A Nanobody Against a DUF4911 Domain-Containing Protein: Edits at the Interface

Target, a DUF4911 domain-containing protein from Bacilli (possibly one domain of it): MESMIIPKKETLIYFDKVDSWILSEEITDNGIILVFKKDTPKEISTLLDIIKDKLDFKIKDYSISN
Starting nanobody, the first reference: QVQLQESGGGLVQPGGSLRLSCAASGSTSSIKIMGWYRQAPGKQREPVAISFSVGIIKYAEPVKGRFTISRDNAQNKVYLQMNSLKPEDTAVYYCWLYGGGGDGESWGQGTQVTVSS

Modelled complex:
Amino acid sequence: MESMIIPKKETLIYFDKVDSWILSEEITDNGIILVFKKDTPKEISTLLDIIKDKLDFKIKDYSISN
Amino acid sequence: QVQLQESGGGLVQPGGSLRLSCAASGSTSSIKIMGWYRQAPGKQREPVAISFSVGIIKYAEPVKGRFTISRDNAQNKVYLQMNSLKPEDTAVYYCWLYGGGGDGESWGQGTQVTVSS
Repeated sequence: MESMIIPKKETLIYFDKVDSWILSEEITDNGIILVFKKDTPKEISTLLDIIKDKLDFKIKDYSISN
Repeated sequence: QVQLQESGGGLVQPGGSLRLSCAASGSTSSIKIMGWYRQAPGKQREPVAISFSVGIIKYAEPVKGRFTISRDNAQNKVYLQMNSLKPEDTAVYYCWLYGGGGDGESWGQGTQVTVSS
């Protein structure tokens, strides 16, 4: 394969299942910092932990808003 | 559903420039990823530039520094500015998106780009 910029399966899962729970994103040199909505189900952060190292972008950290 | 329509292809000399446009219509409020793929004669379709809604853009190595993807979210359009074109860039260019109007991906019908001296 010459170039592998095809969106990864895990990135599609992120947009299908996780993205709607995100309140804000901040792009930094070391990755993206996410803030989840206050009422985010625990299974959503668990899912992010499972997939985050396989995304097309790097997640530096995440937190849940007040 | 989302419908995609490309425009801006044509014949250009090496070193020239073209700007491709892709208009998305239909249920566009949930578009998550947009981009451009290309397919040269006898080759597999390959990604060229992908724009993720989180603000991350990726380019295929052969086009870095020459091609620029941009988006107009108000008009649901994506553009591909192609500079310093080479004969190797000759292909049908397809607009692509993910997440619009429902789950999954949508493709345009393609626009021909021919780079020839």

The site on the target is a greasy surface with an acidic rim. Loop residues Ile5, Ile6, Pro7, Asp56 and Phe57 lie beside helix residues Thr11, Leu12, Phe15, Asp16 and Asp19, with Glu25, Ile27 and Ile32 on strands. The nanobody meets it with all three CDR loops and framework Pro47. In CDR1, Ile33 and Lys32 reach the target's Phe15, and Lys32 also forms a salt bridge with Asp19. In CDR2, Ile50, Phe52 and Val54 cover greasy surface while Lys58 pairs with Asp56. In CDR3, Trp96 rests on Pro7 and Tyr98 on Leu12 and Asp16. Nanobody residues are numbered sequentially along the chain.

These structures and binding outcomes are computed, not measured in a laboratory. Each mutant is compared with the reference, the best design so far, and replaces it only if its predicted affinity is higher.

1. What happens with valine in place of Ile33 (CDR1) and isoleucine in place of Val54 (CDR2)? In the reference, Ile33 touches the target's Pro7 and Phe15, and Val54 touches Phe15, Ile32 and Phe57. Prediction: affinity is lower, and the reference stays. Val33 keeps Phe15 but loses Pro7. Ile54 swaps Phe15 for Glu25, while nearby Ile50 loses Ile5 and Lys58 loses its salt bridge with Asp56. The lost charge pair and greasy contacts probably outweigh the bulkier side chain at 54, though the edits are not separated.

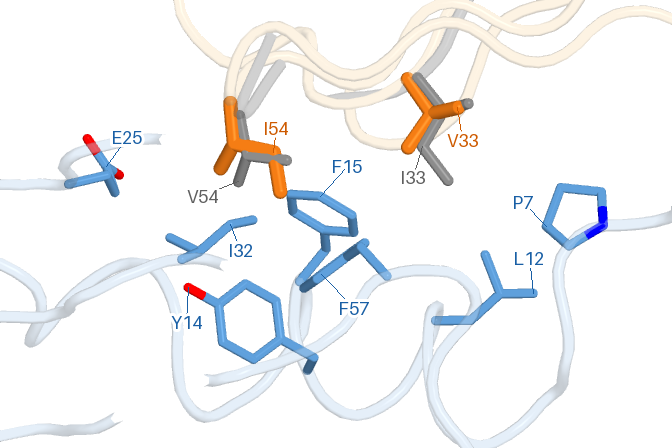
Valine in place of Ile33 and isoleucine in place of Val54, with old side chains in gray, new ones in orange and target residues, including Pro7, Phe15, Glu25 and Phe57, in blue. Each close-up shows one of several predicted models, with close polar atoms joined by dashes; a bond that most other predictions lack is treated as absent in the text.

2. Now pair valine in place of Ile33 with methionine in place of Phe52 (CDR2). Phe52 lies against the target's Pro7, Thr11, Phe15 and Asp56. How does this mutant compare? Prediction: a large loss in affinity, so the reference is unchanged. Met52 still reaches all four of those residues, but Val33 again gives up Pro7, and Lys58 no longer hydrogen-bonds to the backbone of Asp56. One likely factor is that methionine lacks the aromatic ring phenylalanine offers this greasy surface.

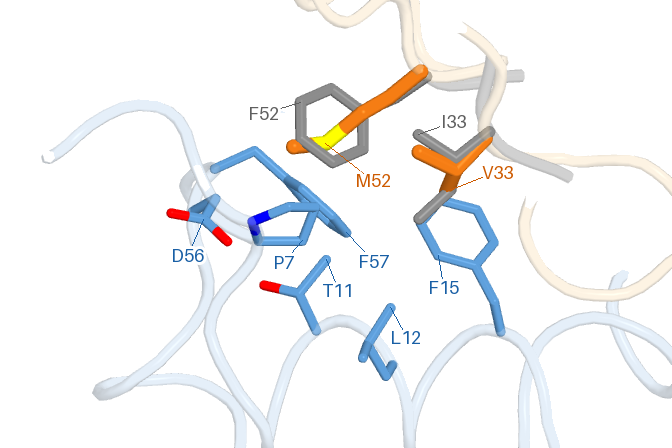
Methionine in place of Phe52 and valine in place of Ile33, near the target's Pro7, Thr11, Phe15 and Asp56.

3. Does CDR3 accept glutamate in place of Tyr98 together with glutamate in place of Asp103? Tyr98 contacts the target's Leu12 and Asp16 and hydrogen-bonds to Asp16; Asp103 sits near that same Asp16, like charge facing like. Prediction: this mutant has lower affinity, and the reference holds. Glu98 keeps only Leu12, and Glu103 makes no lasting contact. A second negative charge near the target's Asp16 probably repels it, where tyrosine could hydrogen-bond.

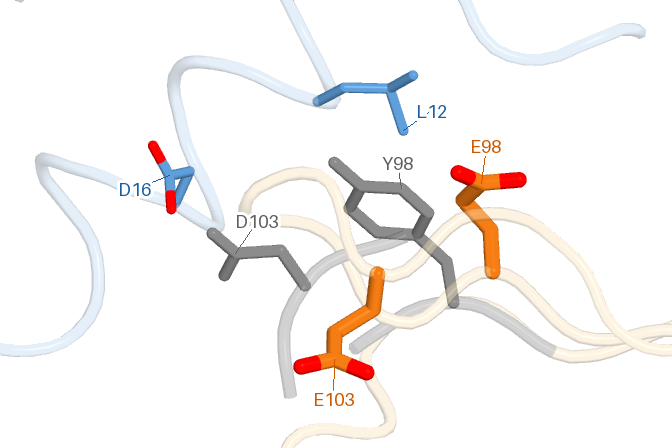
Glutamate in place of Tyr98 and of Asp103, near the target's Leu12 and Asp16.

4. Consider a small edit in CDR2: serine in place of Gly55, which only brushes the target's Ile27. Is it neutral? Prediction: no, affinity is lower and the reference remains. Ser55 brushes Ile27 just as glycine does. The change shows up next door, where Val54 loses the target's Ile32 and Phe57 while Ile56 picks up Ile32. The loss of greasy contact at Val54 is a likely reason.

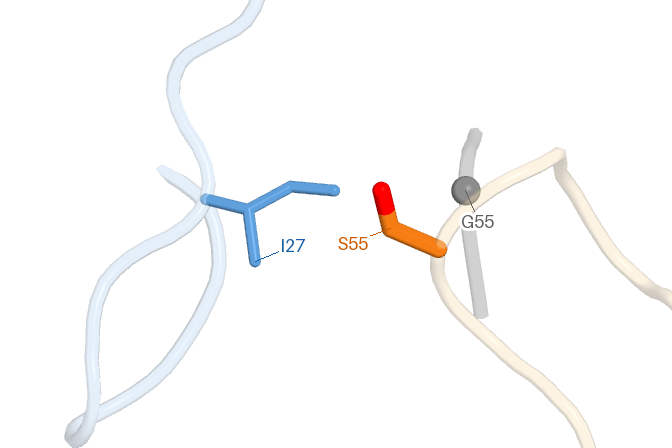
Serine in place of Gly55, near the target's Ile27.

5. What does arginine do in place of Ile50, the CDR2 residue resting on the target's Ile5? Prediction: a large drop in affinity; the reference stands. The model gives no reliable placement for the mutant, so its contacts cannot be read. The likely problem is a positive charge set against the greasy patch of Ile5, Ile6 and Pro7.

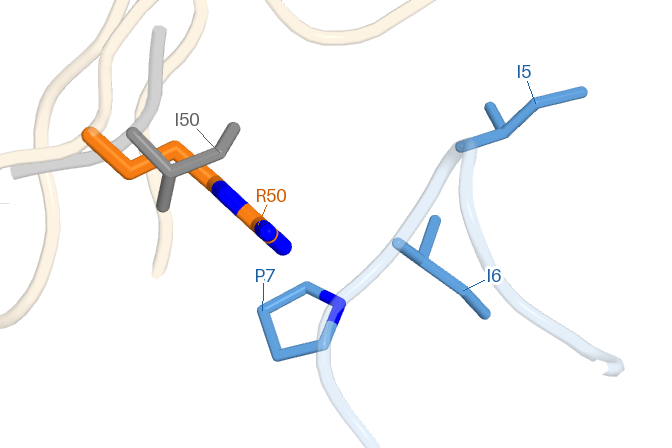
Arginine in place of Ile50, near the target's Ile5, Ile6 and Pro7.

6. Suppose tryptophan goes in place of Ile50 and leucine in place of Lys32. Ile50 touches the target's Ile5; Lys32, in CDR1, covers Phe15 and forms the salt bridge with Asp19. What follows? Prediction: affinity falls far below that of the reference, which is kept. Again the bound arrangement is too uncertain to interpret. Leucine cannot replace lysine's charge opposite Asp19, a plausible cause, but the result does not show how tryptophan would fare alone.

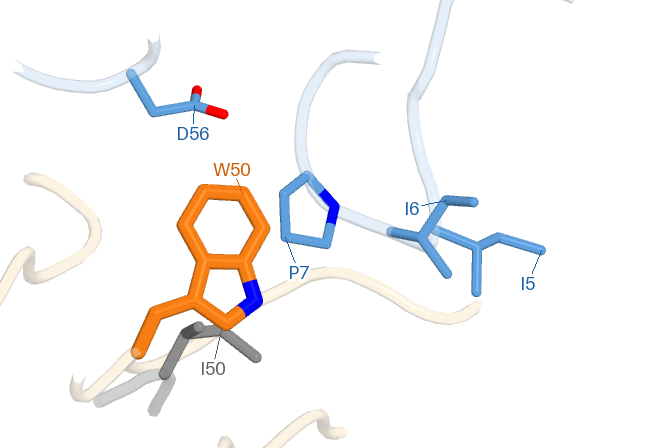
Tryptophan in place of Ile50, near the target's Ile5, Ile6, Pro7 and Asp56.

7. Can leucine in place of Ile33 and tyrosine in place of Phe52 match the reference? Ile33 touches the target's Pro7 and Phe15, and Phe52 touches those two plus Thr11 and Asp56. Prediction: not quite; there is a loss in affinity, and neither edit is kept. Leu33 retains both contacts. Tyr52 retains Thr11, Phe15 and Asp56 but leaves Pro7, which Ile50 now reaches. Tyrosine's polar hydroxyl may suit this greasy surface less well than plain phenylalanine.

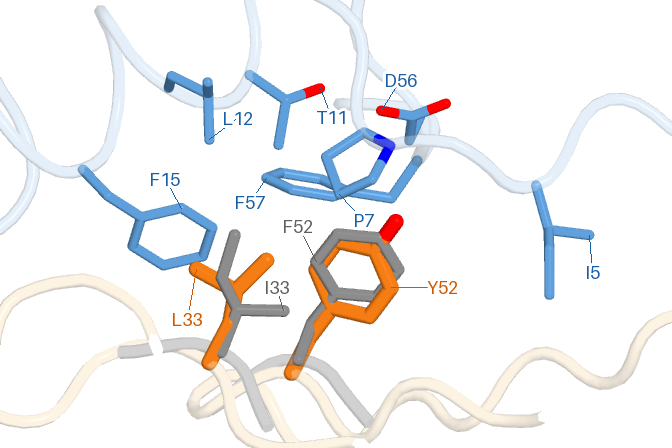
Tyrosine in place of Phe52 and leucine in place of Ile33, near the target's Pro7, Thr11, Phe15 and Asp56.

8. Return to position 50, where isoleucine meets only the target's Ile5. What does phenylalanine in its place do? Prediction: affinity is higher, and this mutant becomes the reference, carrying Phe50 forward. The new side chain covers Ile5, Ile6 and Pro7. Its larger aromatic surface, free of charge, probably suits this greasy patch, and as a single edit it can take the credit.

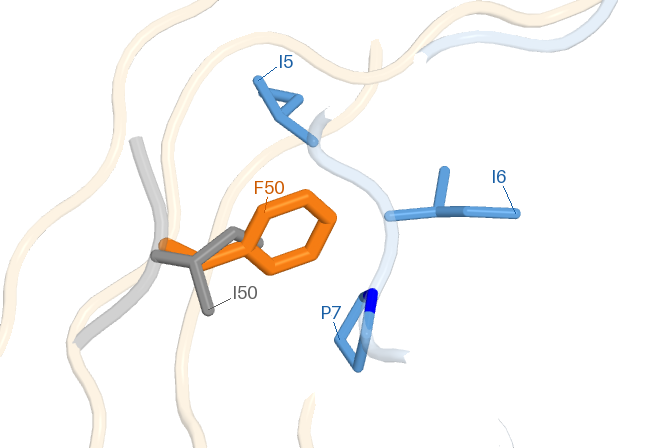
Phenylalanine in place of Ile50, near the target's Ile5, Ile6 and Pro7.

9. With Phe50 in place, try tyrosine in place of Phe52 and histidine in place of Lys58, both in CDR2. Phe52 now touches the target's Pro7, Thr11 and Asp56; Lys58 contacts Asp56, forms a salt bridge with it and hydrogen-bonds to its backbone. Prediction: a large loss, with the reference retained. Tyr52 shifts to Thr11, Phe15 and Phe57, and His58 leaves Asp56 for Ile6. Phe50 and Pro47 both lose Ile5. New contacts appear too, including a hydrogen bond from Tyr37 to the backbone of Ile6, but they do not compensate. Losing lysine's charge pairing with Asp56 is the likeliest reason.

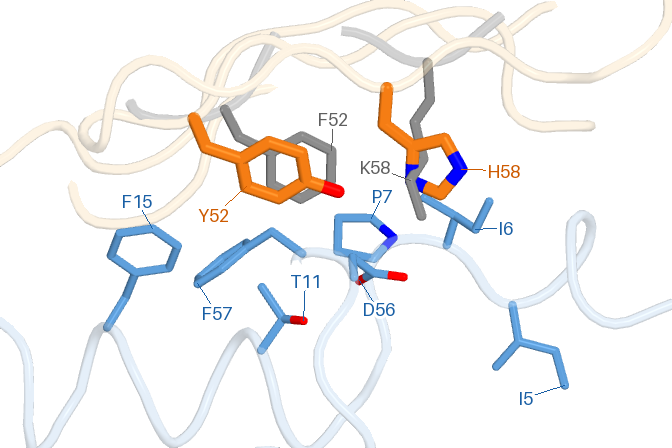
Tyrosine in place of Phe52 and histidine in place of Lys58, near the target's Ile6, Phe15, Asp56 and Phe57.

10. How does the design take isoleucine in place of Lys32 and leucine in place of Phe50? Lys32 holds the target's Phe15 and Asp19, and Phe50 covers Ile5, Ile6 and Pro7. Prediction: affinity is much lower, and the reference keeps both original residues. No dependable bound position emerges. The mutant gives up a charge partner for Asp19 and an aromatic ring at 50; either could matter, and the pair cannot be untangled.

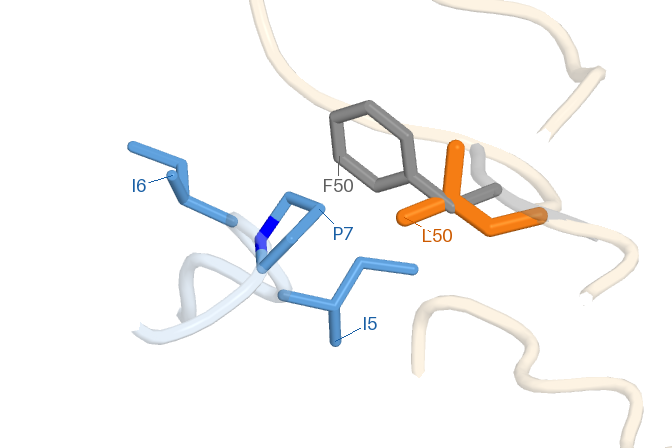
Leucine in place of Phe50, near the target's Ile5, Ile6 and Pro7.

11. Next come phenylalanine in place of Ser53 (CDR2), which grazes the target's Phe15, and methionine in place of Tyr98, which touches Leu12 and Asp16 and hydrogen-bonds to Asp16. Up, down or level? Prediction: affinity is about the same, so the reference does not change. Phe53 spreads over Phe15, Glu25, Ile32 and Phe57, and Met98 touches Leu12 and Phe15. The backbones of Gly101 and Gly102 gain hydrogen bonds to Asp19 and to the backbone of Phe15. Against this, Tyr98's bond to Asp16 and Lys58's to the backbone of Asp56 vanish. Gains and losses may roughly cancel.

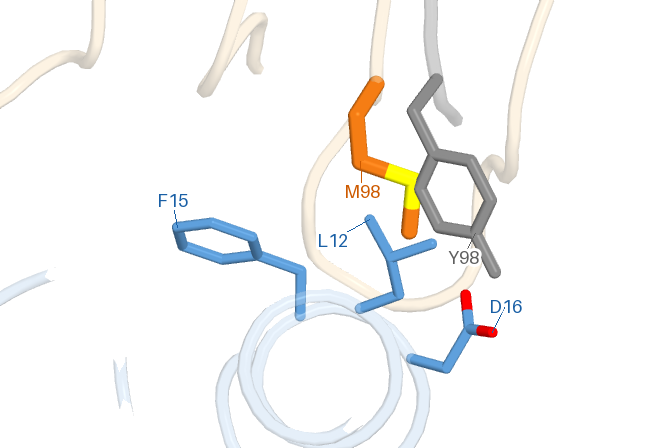
Methionine in place of Tyr98, near the target's Leu12, Phe15 and Asp16.

12. What if both lysines go, with phenylalanine in place of Lys32 and glycine in place of Lys58? The first forms a salt bridge with the target's Asp19, the second with Asp56. Prediction: a large loss in affinity; the reference is untouched. The model does not settle on a trustworthy pose. Removing two positive charges that face acidic residues is the probable cause, though the mutant cannot say which matters more.

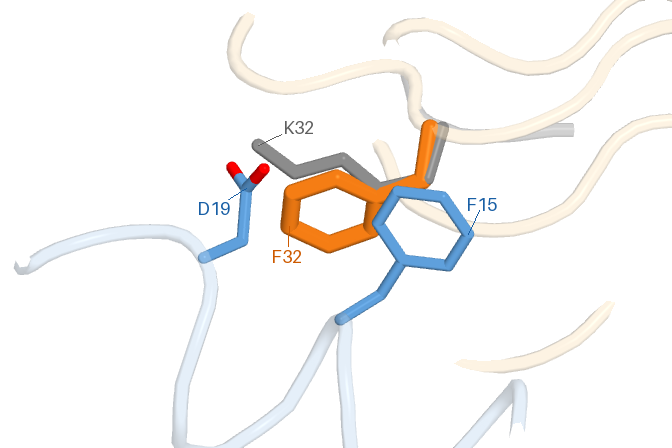
Phenylalanine in place of Lys32, near the target's Phe15 and Asp19.

13. Tyrosine in place of Phe50 comes with valine in place of Tyr98. Phe50 covers the target's Ile5, Ile6 and Pro7; Tyr98 contacts Leu12 and Asp16, with a hydrogen bond to Asp16. Does the mutant hold up? Prediction: affinity is far lower, and the reference continues. Tyr50 keeps all three contacts and even adds a hydrogen bond to the backbone of Ile6. Val98, however, only grazes Leu12, and Lys58 loses its packing and backbone hydrogen bond at Asp56. The short, nonpolar valine, unable to hydrogen-bond to Asp16, is a likely contributor.

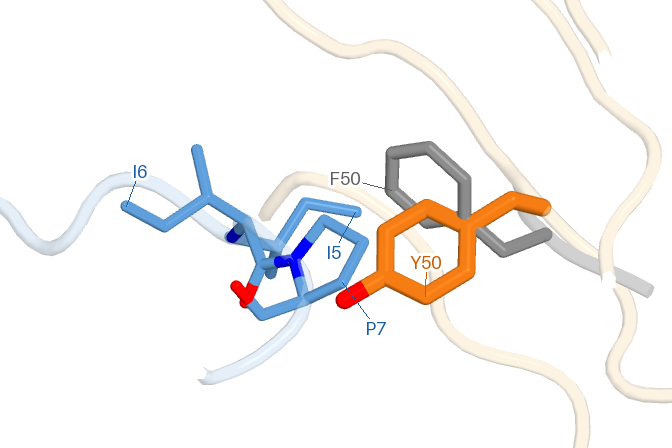
Tyrosine in place of Phe50, near the target's Ile5, Ile6 and Pro7.

14. Does glycine in place of Ser30 matter? This CDR1 serine has no lasting contact with the target. Prediction: affinity is essentially level, and the reference keeps Ser30. Gly30 makes no lasting contact either, which fits the flat result.

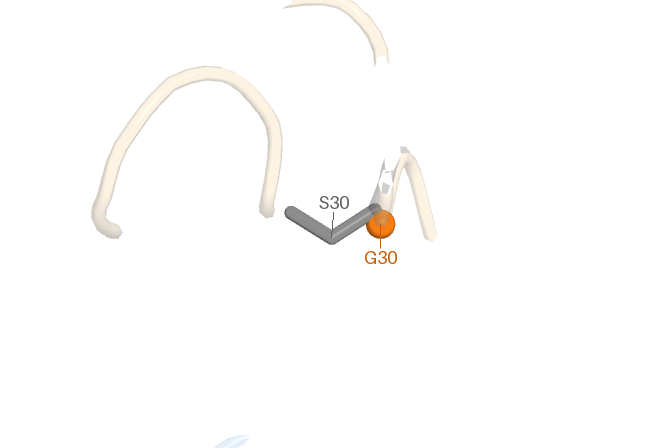
Glycine in place of Ser30, with no target residue close enough to be drawn.

15. Leucine in place of Ile56 (CDR2) is paired with glycine in place of Asp103 (CDR3). Ile56 skims the target's Asp56 and Phe57; Asp103 has no lasting contact in this reference. What is the result? Prediction: a gain in affinity, so Leu56 and Gly103 both enter the reference. Leu56 now rests on Asp56, although Val54 loses Phe15 and Lys58 loses its hydrogen bond to the backbone of Asp56. Removing a negative charge from the side facing the target's acidic residues may help, but the two edits are not tested apart.

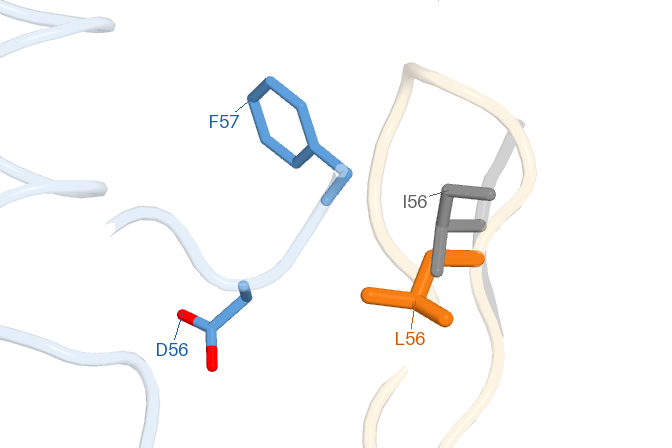
Leucine in place of Ile56, near the target's Asp56 and Phe57.

16. Two CDR1 edits follow: arginine in place of Ser29 and alanine in place of Met34. Neither old residue contacts the target. Can they matter? Prediction: affinity is higher, and both edits are carried forward. Arg29 and Ala34 touch nothing on the target either. In CDR3, the backbone of Gly101 now hydrogen-bonds to that of Phe15, and the backbone of Gly102 to Asp16. Those bonds may contribute, but the contacts do not explain how the edits lead to them.

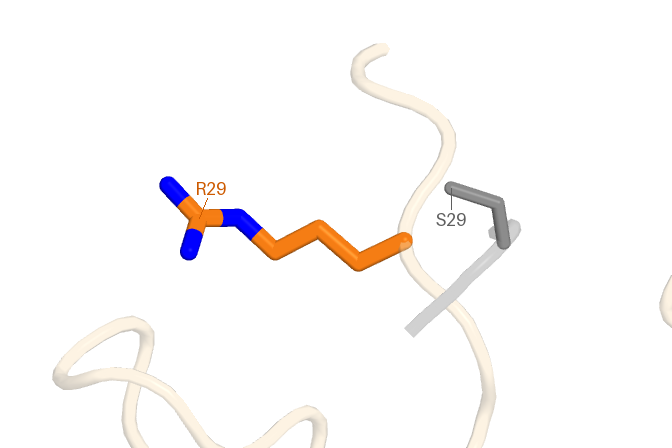
Arginine in place of Ser29, with no target residue close enough to be drawn.

17. Last, valine in place of Ser53 joins arginine in place of Tyr98. Ser53 grazes the target's Phe15, and Tyr98 touches Leu12 and Asp16 with a hydrogen bond to Asp16. Does a positive charge near Asp16 pay off? Prediction: no, affinity is much lower, and the reference is final. Val53 gains firmer contact with Phe15, while Arg98 keeps Leu12 and forms a salt bridge with Asp16. Gly102 loses its backbone hydrogen bond to Asp16, but that alone hardly explains so large a loss.

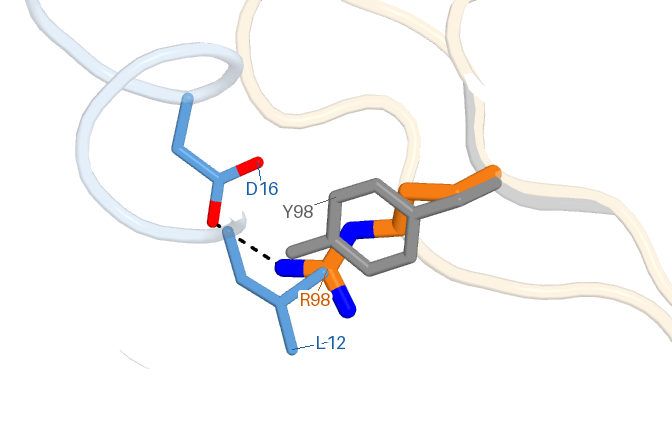
Arginine in place of Tyr98, near the target's Leu12 and Asp16.

The best design is therefore the mutant from question 16. It carries Arg29, Ala34, Phe50, Leu56 and Gly103, and its predicted affinity is far higher than the starting design's.

Final nanobody: QVQLQESGGGLVQPGGSLRLSCAASGSTRSIKIAGWYRQAPGKQREPVAFSFSVGLIKYAEPVKGRFTISRDNAQNKVYLQMNSLKPEDTAVYYCWLYGGGGGGESWGQGTQVTVSS

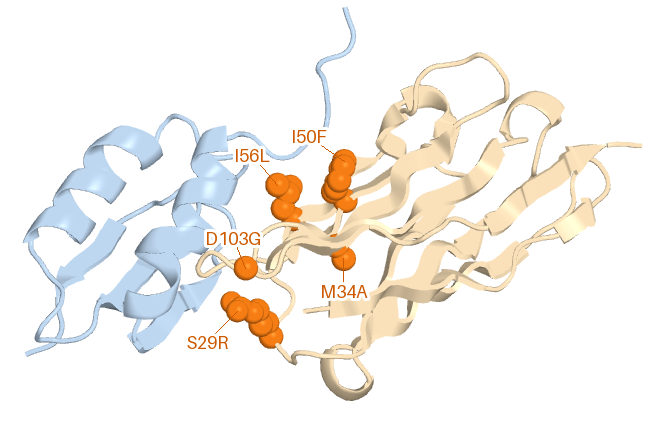
The whole final complex, with the target in pale blue, the nanobody in pale orange and the side chains that differ from the start as orange spheres.

What does this target want from a binder? The predictions favor a greasy, partly aromatic center flanked by positive charge. At position 50, facing the target's Ile5, Ile6 and Pro7, phenylalanine is favored over isoleucine, and arginine is to be avoided. Leucine, tryptophan and tyrosine there appear only in losing pairs, so their own effects stay open. At 52, phenylalanine is the safest choice, since methionine and tyrosine occur only in mutants that lose. Ile33 likewise has no successful replacement, though it is never changed alone.

Lysine is favored at 32, opposite Asp19, and at 58, opposite Asp56; every mutant lacking either one falls far behind, always with a second edit present. At 98, tyrosine serves Leu12 and Asp16 best. Methionine is tolerated alongside Phe53, while glutamate, valine and arginine come with losses, so a salt bridge to Asp16 is no guarantee. Gly55 is best left alone. Leu56 with Gly103, and Arg29 with Ala34, are favored as pairs, with the credit inside each pair unresolved.